# Editing a nanobody against a cupin domain

The starting design is a 116-residue nanobody (VHH) that sits across the strands and a proline-rich loop of its target, a cupin domain from Actinomycetes. All structures and outcomes here are computed predictions, and none has been tested by experiment.

Target sequence: MTILVEWPPGHPGLPPHRHSGPSFGYVMEGALRFELEREPERVVEAGGTFWEPGGDVIHHQDGNALSDAPTRFVVTMVCAPGQPMLTVVDEEELKERAHLRAPRPSEG

Starting design: QLQLVESGGGLVQAGGSLRLSCTASGSPPPDGWFRQGPGKEREFVAVIRWGDDNTYYVDSVKGRFTISRDNAKNTLYLQMNSLKSEDTAVYYCAANDYERFYYAYWGKGTRVTVSS

Modelled complex:
Amino acid sequence: MTILVEWPPGHPGLPPHRHSGPSFGYVMEGALRFELEREPERVVEAGGTFWEPGGDVIHHQDGNALSDAPTRFVVTMVCAPGQPMLTVVDEEELKERAHLRAPRPSEG
Amino acid sequence: QLQLVESGGGLVQAGGSLRLSCTASGSPPPDGWFRQGPGKEREFVAVIRWGDDNTYYVDSVKGRFTISRDNAKNTLYLQMNSLKSEDTAVYYCAANDYERFYYAYWGKGTRVTVSS
């Protein structure tokens, strides 16, 4: 499935989630916050790409890095028939797996 | 089928307060408030992210509005303080279709009128 996503300025994105299969993306406009479990958060600017393997990996951040402009990106998500495209990770599991999250910059 | 039901709107004088509620019949839970003023397009007001409760507000409501939620009741709230006439609008709660990253589910709205 390929979709166009638009986040309003400062929108924090979806809750932490998993994809059953790989996802591939391209940032058309703005700047996307991108964070996977075990990896530090990075900002993907317009013209940049990203991907994720899916499976057990938690996708922690997909929000808009800009406070004053929208961010638009295209994502292709691949999953096996009968598998969910995306599953939200509940709060209990997030707490259990918090130690797998890369160190984050201090946020004021 | 997911249904979102807003309540708490009404007529209020400038400087007053209202608390909006949005109860969902299932999943996904609502996370955002939008509004549409007379002759204007629908605009984003506030969002709260499930999981870490990270929030964002449009500049015109910062410091006056507070978004919150009660996960046990599947209910989203918007506390609106220090209301101004420009806050007059129909207020909508919305839920994202997480697979499509898109606000696919909307309530019918609750009207807020702020008089001088």

Numbering runs sequentially along each chain and follows no antibody scheme. Residues belong to the binder unless assigned to the target.

In CDR3, the third antigen-binding loop, Phe101 rests in a hydrophobic patch formed by target Ile3, Val5, Trp7, Leu14, Met77 and Leu86. Nearby, Phe44, Val47, Arg49, Tyr56 and Tyr103 line the target loop running from Pro8 to Pro16. Each variant is made from the best design so far, the incumbent, and compared with it.

## The proline-rich loop and its surroundings

Asn54Val comes paired with Tyr98Leu. Asn54 only grazes target Pro12 and Arg33, while Tyr98 lies against target Leu14, Pro15 and Val88. Introduced into the binder, the pair gives a lower predicted affinity and is dropped. No reliable binding position emerges. Losing the broad tyrosine ring may matter, but the two edits cannot be separated.

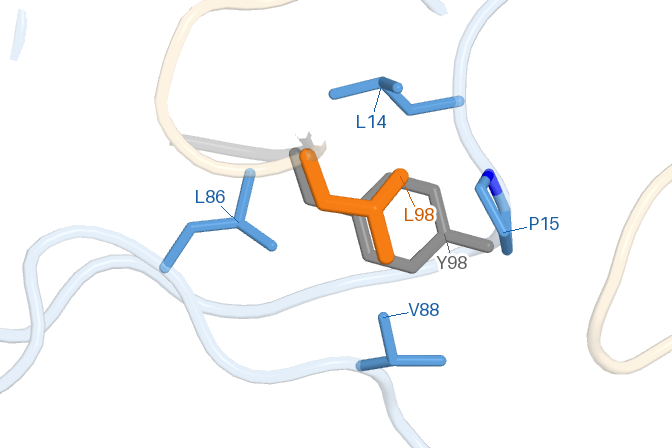
Tyr98Leu, with the old side chain in gray, the new one in orange, and target Leu14, Pro15, Leu86 and Val88 in blue. Each close-up shows one of several predicted models, with close polar atoms joined by dashes; only those that persist from model to model count as bonds in the text.

Val47Leu lengthens a framework side chain that touches target His11 and Pro12. The edit is predicted to make the nanobody a far looser binder than the incumbent. Its placement on the target becomes uncertain, which suggests that compact, beta-branched valine fits a space too shallow for leucine.

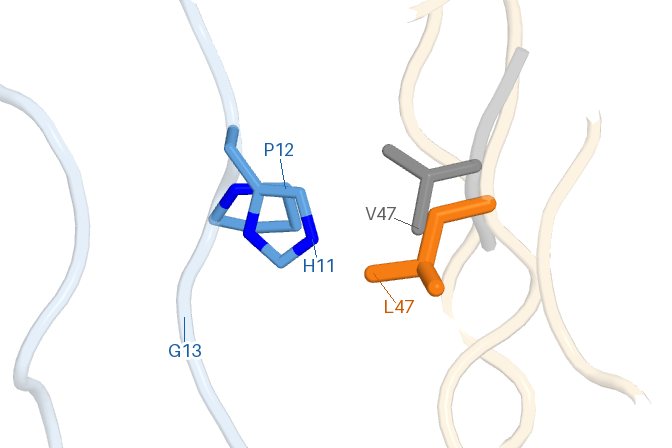
Val47Leu beside target His11, Pro12 and Gly13.

Tyr98Met and Phe101Tyr change the ring beside target Pro15 and the ring in the hydrophobic patch. Computationally, this variant binds comparably to the incumbent, which stays. Tyr101 keeps the patch contacts, reaches target His19 and hydrogen-bonds to target His17. Met98, however, loses target Val88, and Arg49 and Tyr56 give up some loop contacts, so gains and losses may cancel.

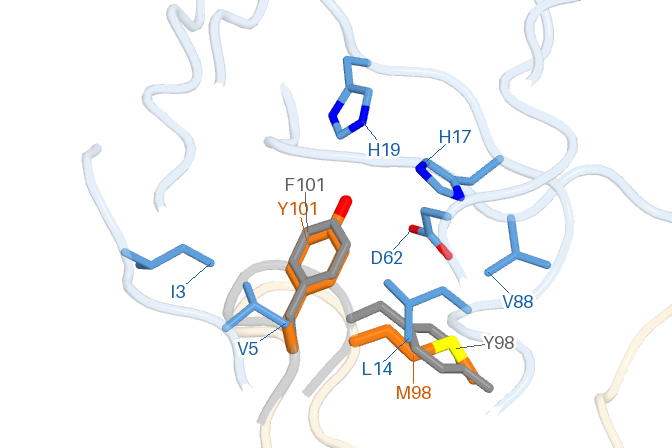
Phe101Tyr and Tyr98Met among target Ile3, Val5, Leu14, His17, His19 and Val88.

Asn54Leu alters the slight contact with target Pro12 and Arg33, and Tyr56Met replaces a residue that covers target Pro9 and Gly10 and hydrogen-bonds to the backbone of target Ser67. For this variant, the modelled interface binds worse. Its geometry is unresolved, though methionine's lack of a ring and hydroxyl is a plausible cost.

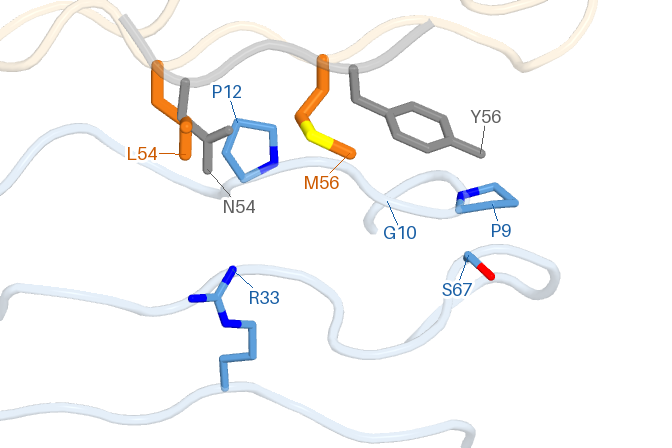
Tyr56Met and Asn54Leu near target Pro9, Gly10, Pro12, Arg33 and Ser67.

Glu99Leu removes a charge next to target Met85, while Phe101Ile puts a branched side chain into the hydrophobic patch. The pair is expected to disfavor complex formation. No dependable arrangement is found. Both edits introduce nonpolar residues, so the trouble may be shape: isoleucine covers less surface than a flat ring.

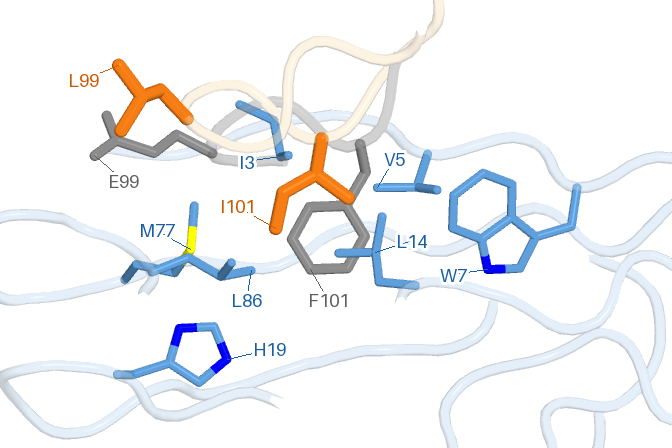
Phe101Ile and Glu99Leu with target Ile3, Val5, Trp7, Leu14, Met77 and Leu86.

Arg49Lys, Gly51Pro and Tyr103Arg arrive together. Arg49 lies along the proline-rich loop and hydrogen-bonds to the backbone of target Leu14 and His60, Gly51 brushes target Glu91 and Leu94, and Tyr103 hydrogen-bonds to target His11. These edits give a severely compromised predicted affinity, and the binder cannot be placed with confidence. Proline may distort CDR2, or the histidine may miss its partner.

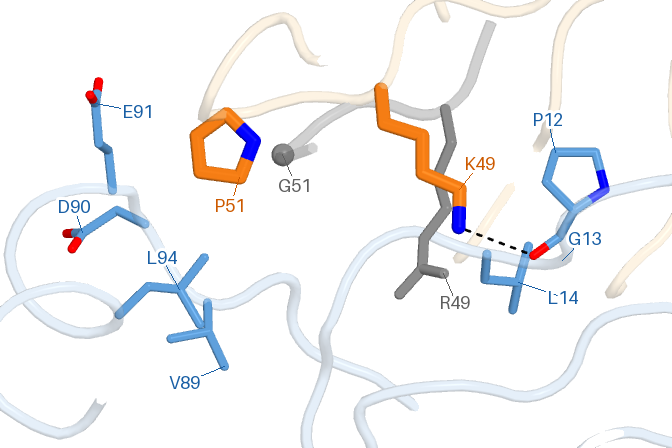
Arg49Lys and Gly51Pro near target Pro12, Gly13, Leu14, Glu91 and Leu94.

Tyr56Val and Tyr103Asn remove the rings that meet target Pro9 and Gly10, and target His11, respectively. By prediction, they make a far looser binder than the incumbent, with no settled position on the target. The tyrosines may brace this stretch of loop in a way that shorter side chains cannot.

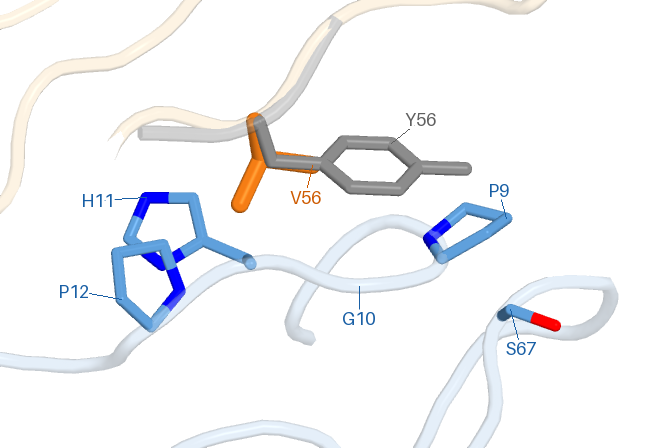
Tyr56Val, laid onto the incumbent's pose, with target Pro9, Gly10, His11, Pro12 and Ser67.

Arg49Leu, Glu99Met and Phe101Ile place aliphatic side chains against the proline-rich loop, target Met85 and the hydrophobic patch. Computationally, this variant binds very unfavorably compared with the incumbent, still the starting design. There are no trustworthy contacts to read, but the recurrence of Phe101Ile in a weakened variant casts suspicion on losing that ring.

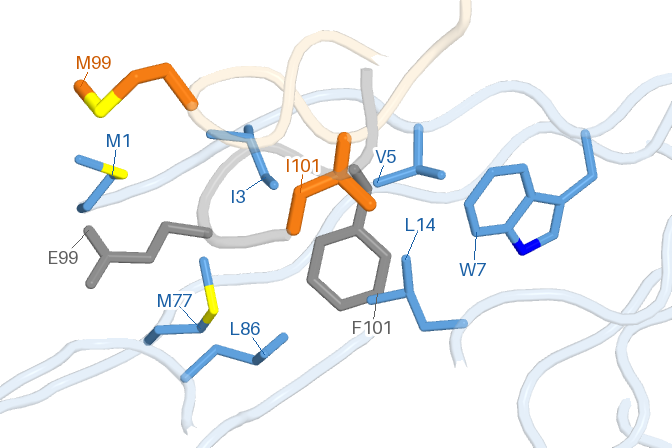
Phe101Ile and Glu99Met with target Met1, Ile3, Val5, Trp7, Met77 and Leu86.

## The hydrophobic patch and its neighbors

Phe101Tyr, on its own, adds a hydroxyl to the ring that contacts target Ile3, Val5, Trp7, Leu14, Met77 and Leu86. For this variant, the modelled interface binds better, and it becomes the incumbent. Tyr101 preserves that packing and hydrogen-bonds to target His19, while contacts along the proline-rich loop shift. Tyrosine probably suits a greasy site with a polar edge. The earlier tie now suggests that Tyr98Met carries a cost.

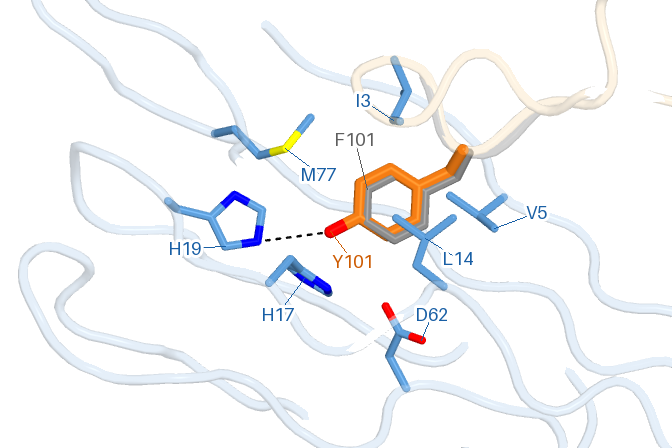
Phe101Tyr among target Ile3, Val5, Leu14, His17, His19, Asp62 and Met77.

Asp52Met, Tyr98Leu and Arg100Phe replace residues touching target Pro16, target Pro15 and Val88, and, faintly, target Ile3. Together they are expected to strongly disfavor complex formation. Met52 makes no lasting contact, Leu98 retains only target Leu14, and Phe100 finds target Met1. The lost packing seems to outweigh both that addition and the relief of a close approach between negatively charged Asp53 and target Glu91.

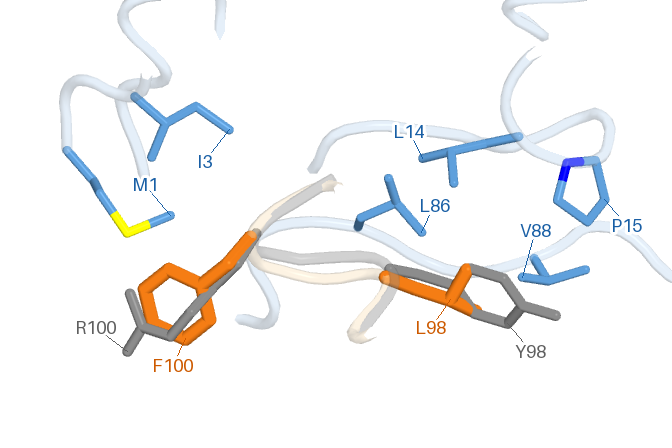
Tyr98Leu and Arg100Phe with target Met1, Ile3, Leu14, Pro15, Leu86 and Val88.

Arg49Val, Arg100Trp and Tyr101His alter the backbone bond to target His60, the light touch on target Ile3 and the ring in the patch. Introduced into the binder, they give a much lower predicted affinity and no well-defined complex. Histidine, smaller and more polar than tyrosine, may fill the patch poorly, although the other edits could contribute.

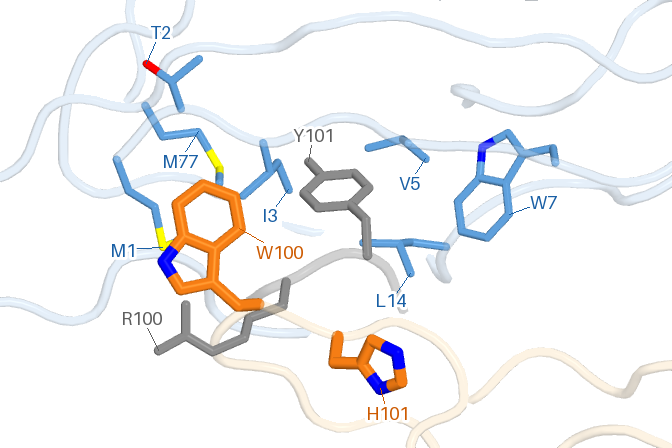
Tyr101His and Arg100Trp, laid onto the incumbent's pose, with target Met1, Ile3, Val5, Trp7, Leu14 and Met77.

Tyr101Leu takes away the ring in the patch and its bond to target His19. This single edit is predicted to make a far looser binder than the incumbent. The binding position is no longer clear. Hydrophobicity alone appears insufficient here, with the reach and flat face of phenylalanine or tyrosine also needed.

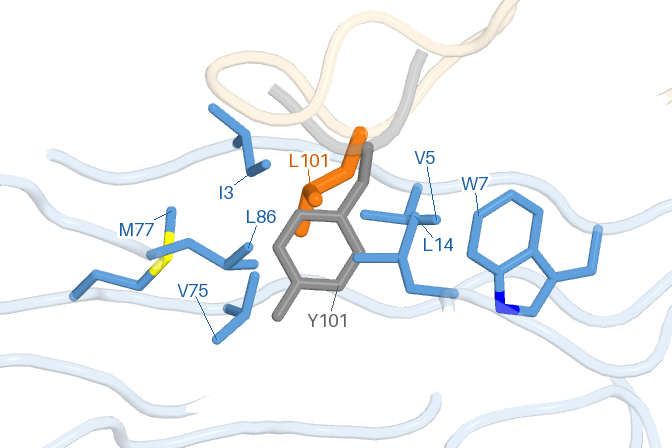
Tyr101Leu among target Ile3, Val5, Trp7, Leu14, Val75, Met77 and Leu86.

## The rim of the interface

Trp50Leu trims a bulky residue lying on target Pro15 and Val88, and Asn96Leu replaces an amide that just reaches target Trp7 and Leu14. Computationally, this variant binds favorably compared with the incumbent, and both edits are carried forward. Leu96 now sits against target Trp7, Leu50 keeps only target Pro15, and Asp52 leaves target Pro16. A nonpolar partner for the target's tryptophan is a plausible source of the gain, but neither edit is tried alone.

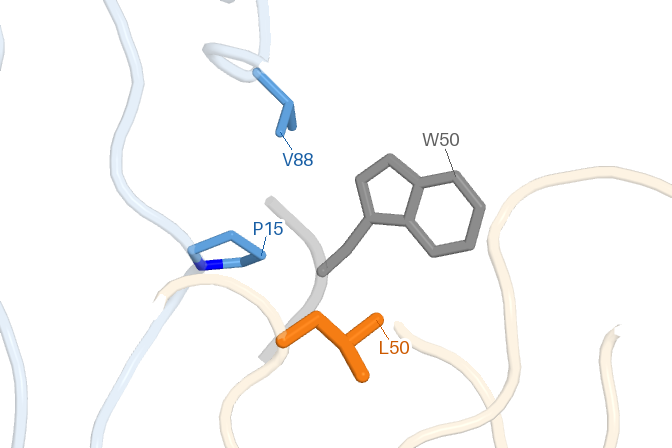
Trp50Leu beside target Pro15 and Val88.

Glu99Leu, now by itself, replaces the acid next to target Met85. The modelled interface binds about as well as before, and the edit is not adopted. Leu99 touches target Met1 as well as Met85, a reminder that extra contact need not improve a design.

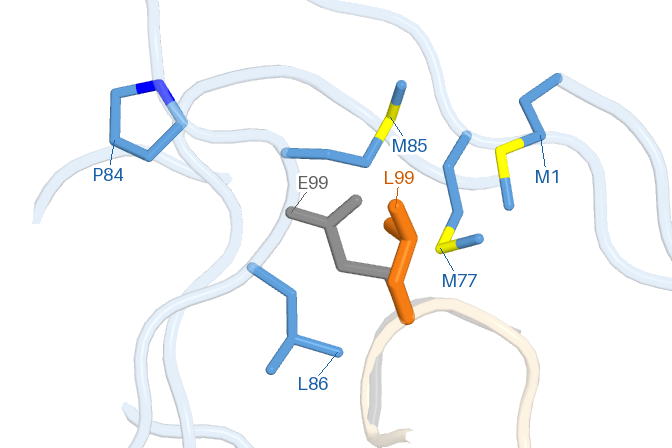
Glu99Leu near target Met1, Met77, Pro84, Met85 and Leu86.

Tyr56Ala and Tyr103Asn shorten the residues that currently meet target Gly10 and His11. The pair is expected to strongly disfavor complex formation. Ala56 still touches target Gly10, but Asn103 holds nothing steadily, and fresh loop contacts from Arg49 and Asn54 do not compensate. Losing the packing and hydrogen bond at target His11 is a likely cause, though the smaller residue at 56 may share the blame.

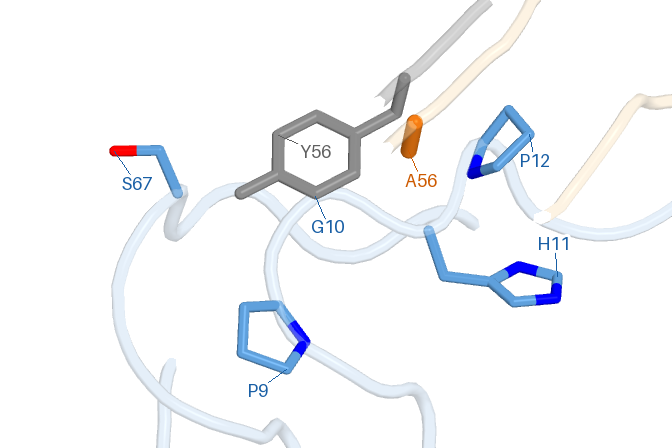
Tyr56Ala with target Pro9, Gly10, His11, Pro12 and Ser67.

Arg100Ile exchanges a charged side chain that skims target Ile3 for a nonpolar one. Introduced into the binder, it gives a reduced predicted affinity. Ile100 gains a contact with target Met1, so the contacts do not explain the decline.

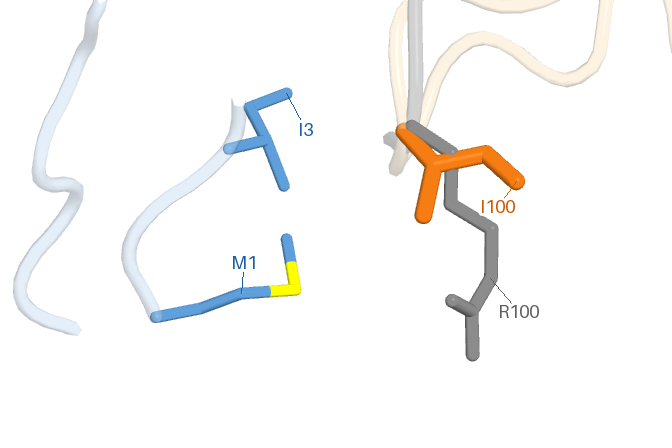
Arg100Ile beside target Met1 and Ile3.

Asp53Gly, Glu99Leu and Tyr102Lys are combined. Glu99 adjoins target Met85, whereas Asp53 and Tyr102 have no persistent partner on the target. The edits are predicted to make a tighter binder, and all three pass into the new incumbent. Leu99 again meets target Met1 and Met85, while Gly53 and Lys102 remain without stable contacts. Since Glu99Leu alone is neutral, the gain seems to need at least one of its companions. Less negative charge near the target's acidic helix, which includes Glu91, is one possibility.

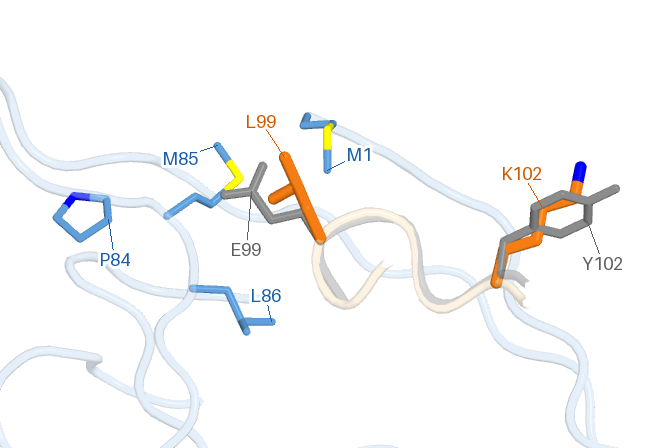
Glu99Leu and Tyr102Lys with target Met1, Pro84, Met85 and Leu86.

## The target's methionines and loop backbone

Leu99Gln makes the contact with target Met1 and Met85 polar, and Tyr103Lys removes the ring that leans on and hydrogen-bonds to target His11. For this variant, the modelled interface binds far worse, and its geometry is uncertain. Because position 99 earlier accepts glutamate and leucine about equally, the missing tyrosine is the likelier cause.

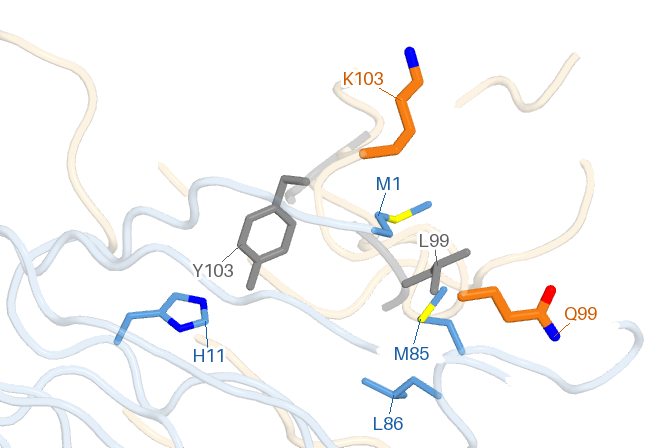
Leu99Gln and Tyr103Lys with target Met1, His11, Met85 and Leu86.

Arg49Ile replaces a residue that contacts target Pro12 and Pro16 and hydrogen-bonds to the backbone of target Leu14 and His60. The edit is expected to leave complex formation essentially unaffected, so the incumbent stays. Ile49 lacks those bonds but rests on target Pro12 and Pro15, and Leu96 picks up target Leu14. Nonpolar packing may substitute for the bonds, so earlier losses involving position 49 cannot simply be assigned to the missing arginine.

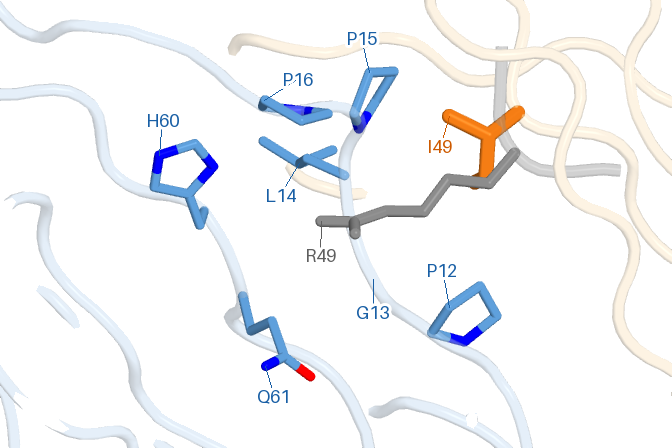
Arg49Ile with target Pro12, Leu14, Pro15, Pro16 and His60.

## The whole interface

The best design overall carries Trp50Leu, Asp53Gly, Asn96Leu, Glu99Leu, Phe101Tyr and Tyr102Lys. It is predicted to bind far better than the starting design, and its interface is modelled with confidence.

Final design: QLQLVESGGGLVQAGGSLRLSCTASGSPPPDGWFRQGPGKEREFVAVIRLGDGNTYYVDSVKGRFTISRDNAKNTLYLQMNSLKSEDTAVYYCAALDYLRYKYAYWGKGTRVTVSS

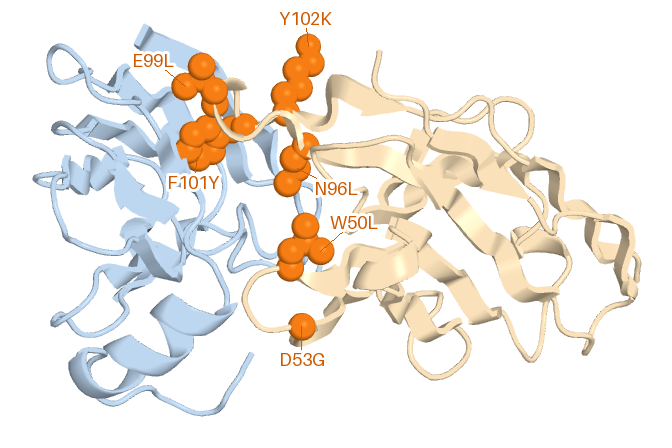
The whole final complex, with the target in pale blue, the binder in pale orange and the side chains that differ from the start as orange spheres.

The predictions favor an aromatic anchor at binder position 101, preferably tyrosine, whose ring covers the hydrophobic patch while its hydroxyl reaches a target histidine. Along the proline-rich loop they favor compact valine at 47 and keeping the tyrosines at 56, 98 and 103, although the evidence for those tyrosines comes from combined edits.

Around this core, the favored combinations have leucines at 50 and 96, facing target Pro15 and Trp7, and less negative charge on the binder. Position 49 accepts arginine or isoleucine, and position 99 accepts glutamate or leucine.

The predictions argue against an aliphatic residue at 101, leucine at 47, and removing the ring beside target His11. They also discourage replacing Arg100 with a hydrophobic residue: on this target, added nonpolar surface appears to help only where its shape fits.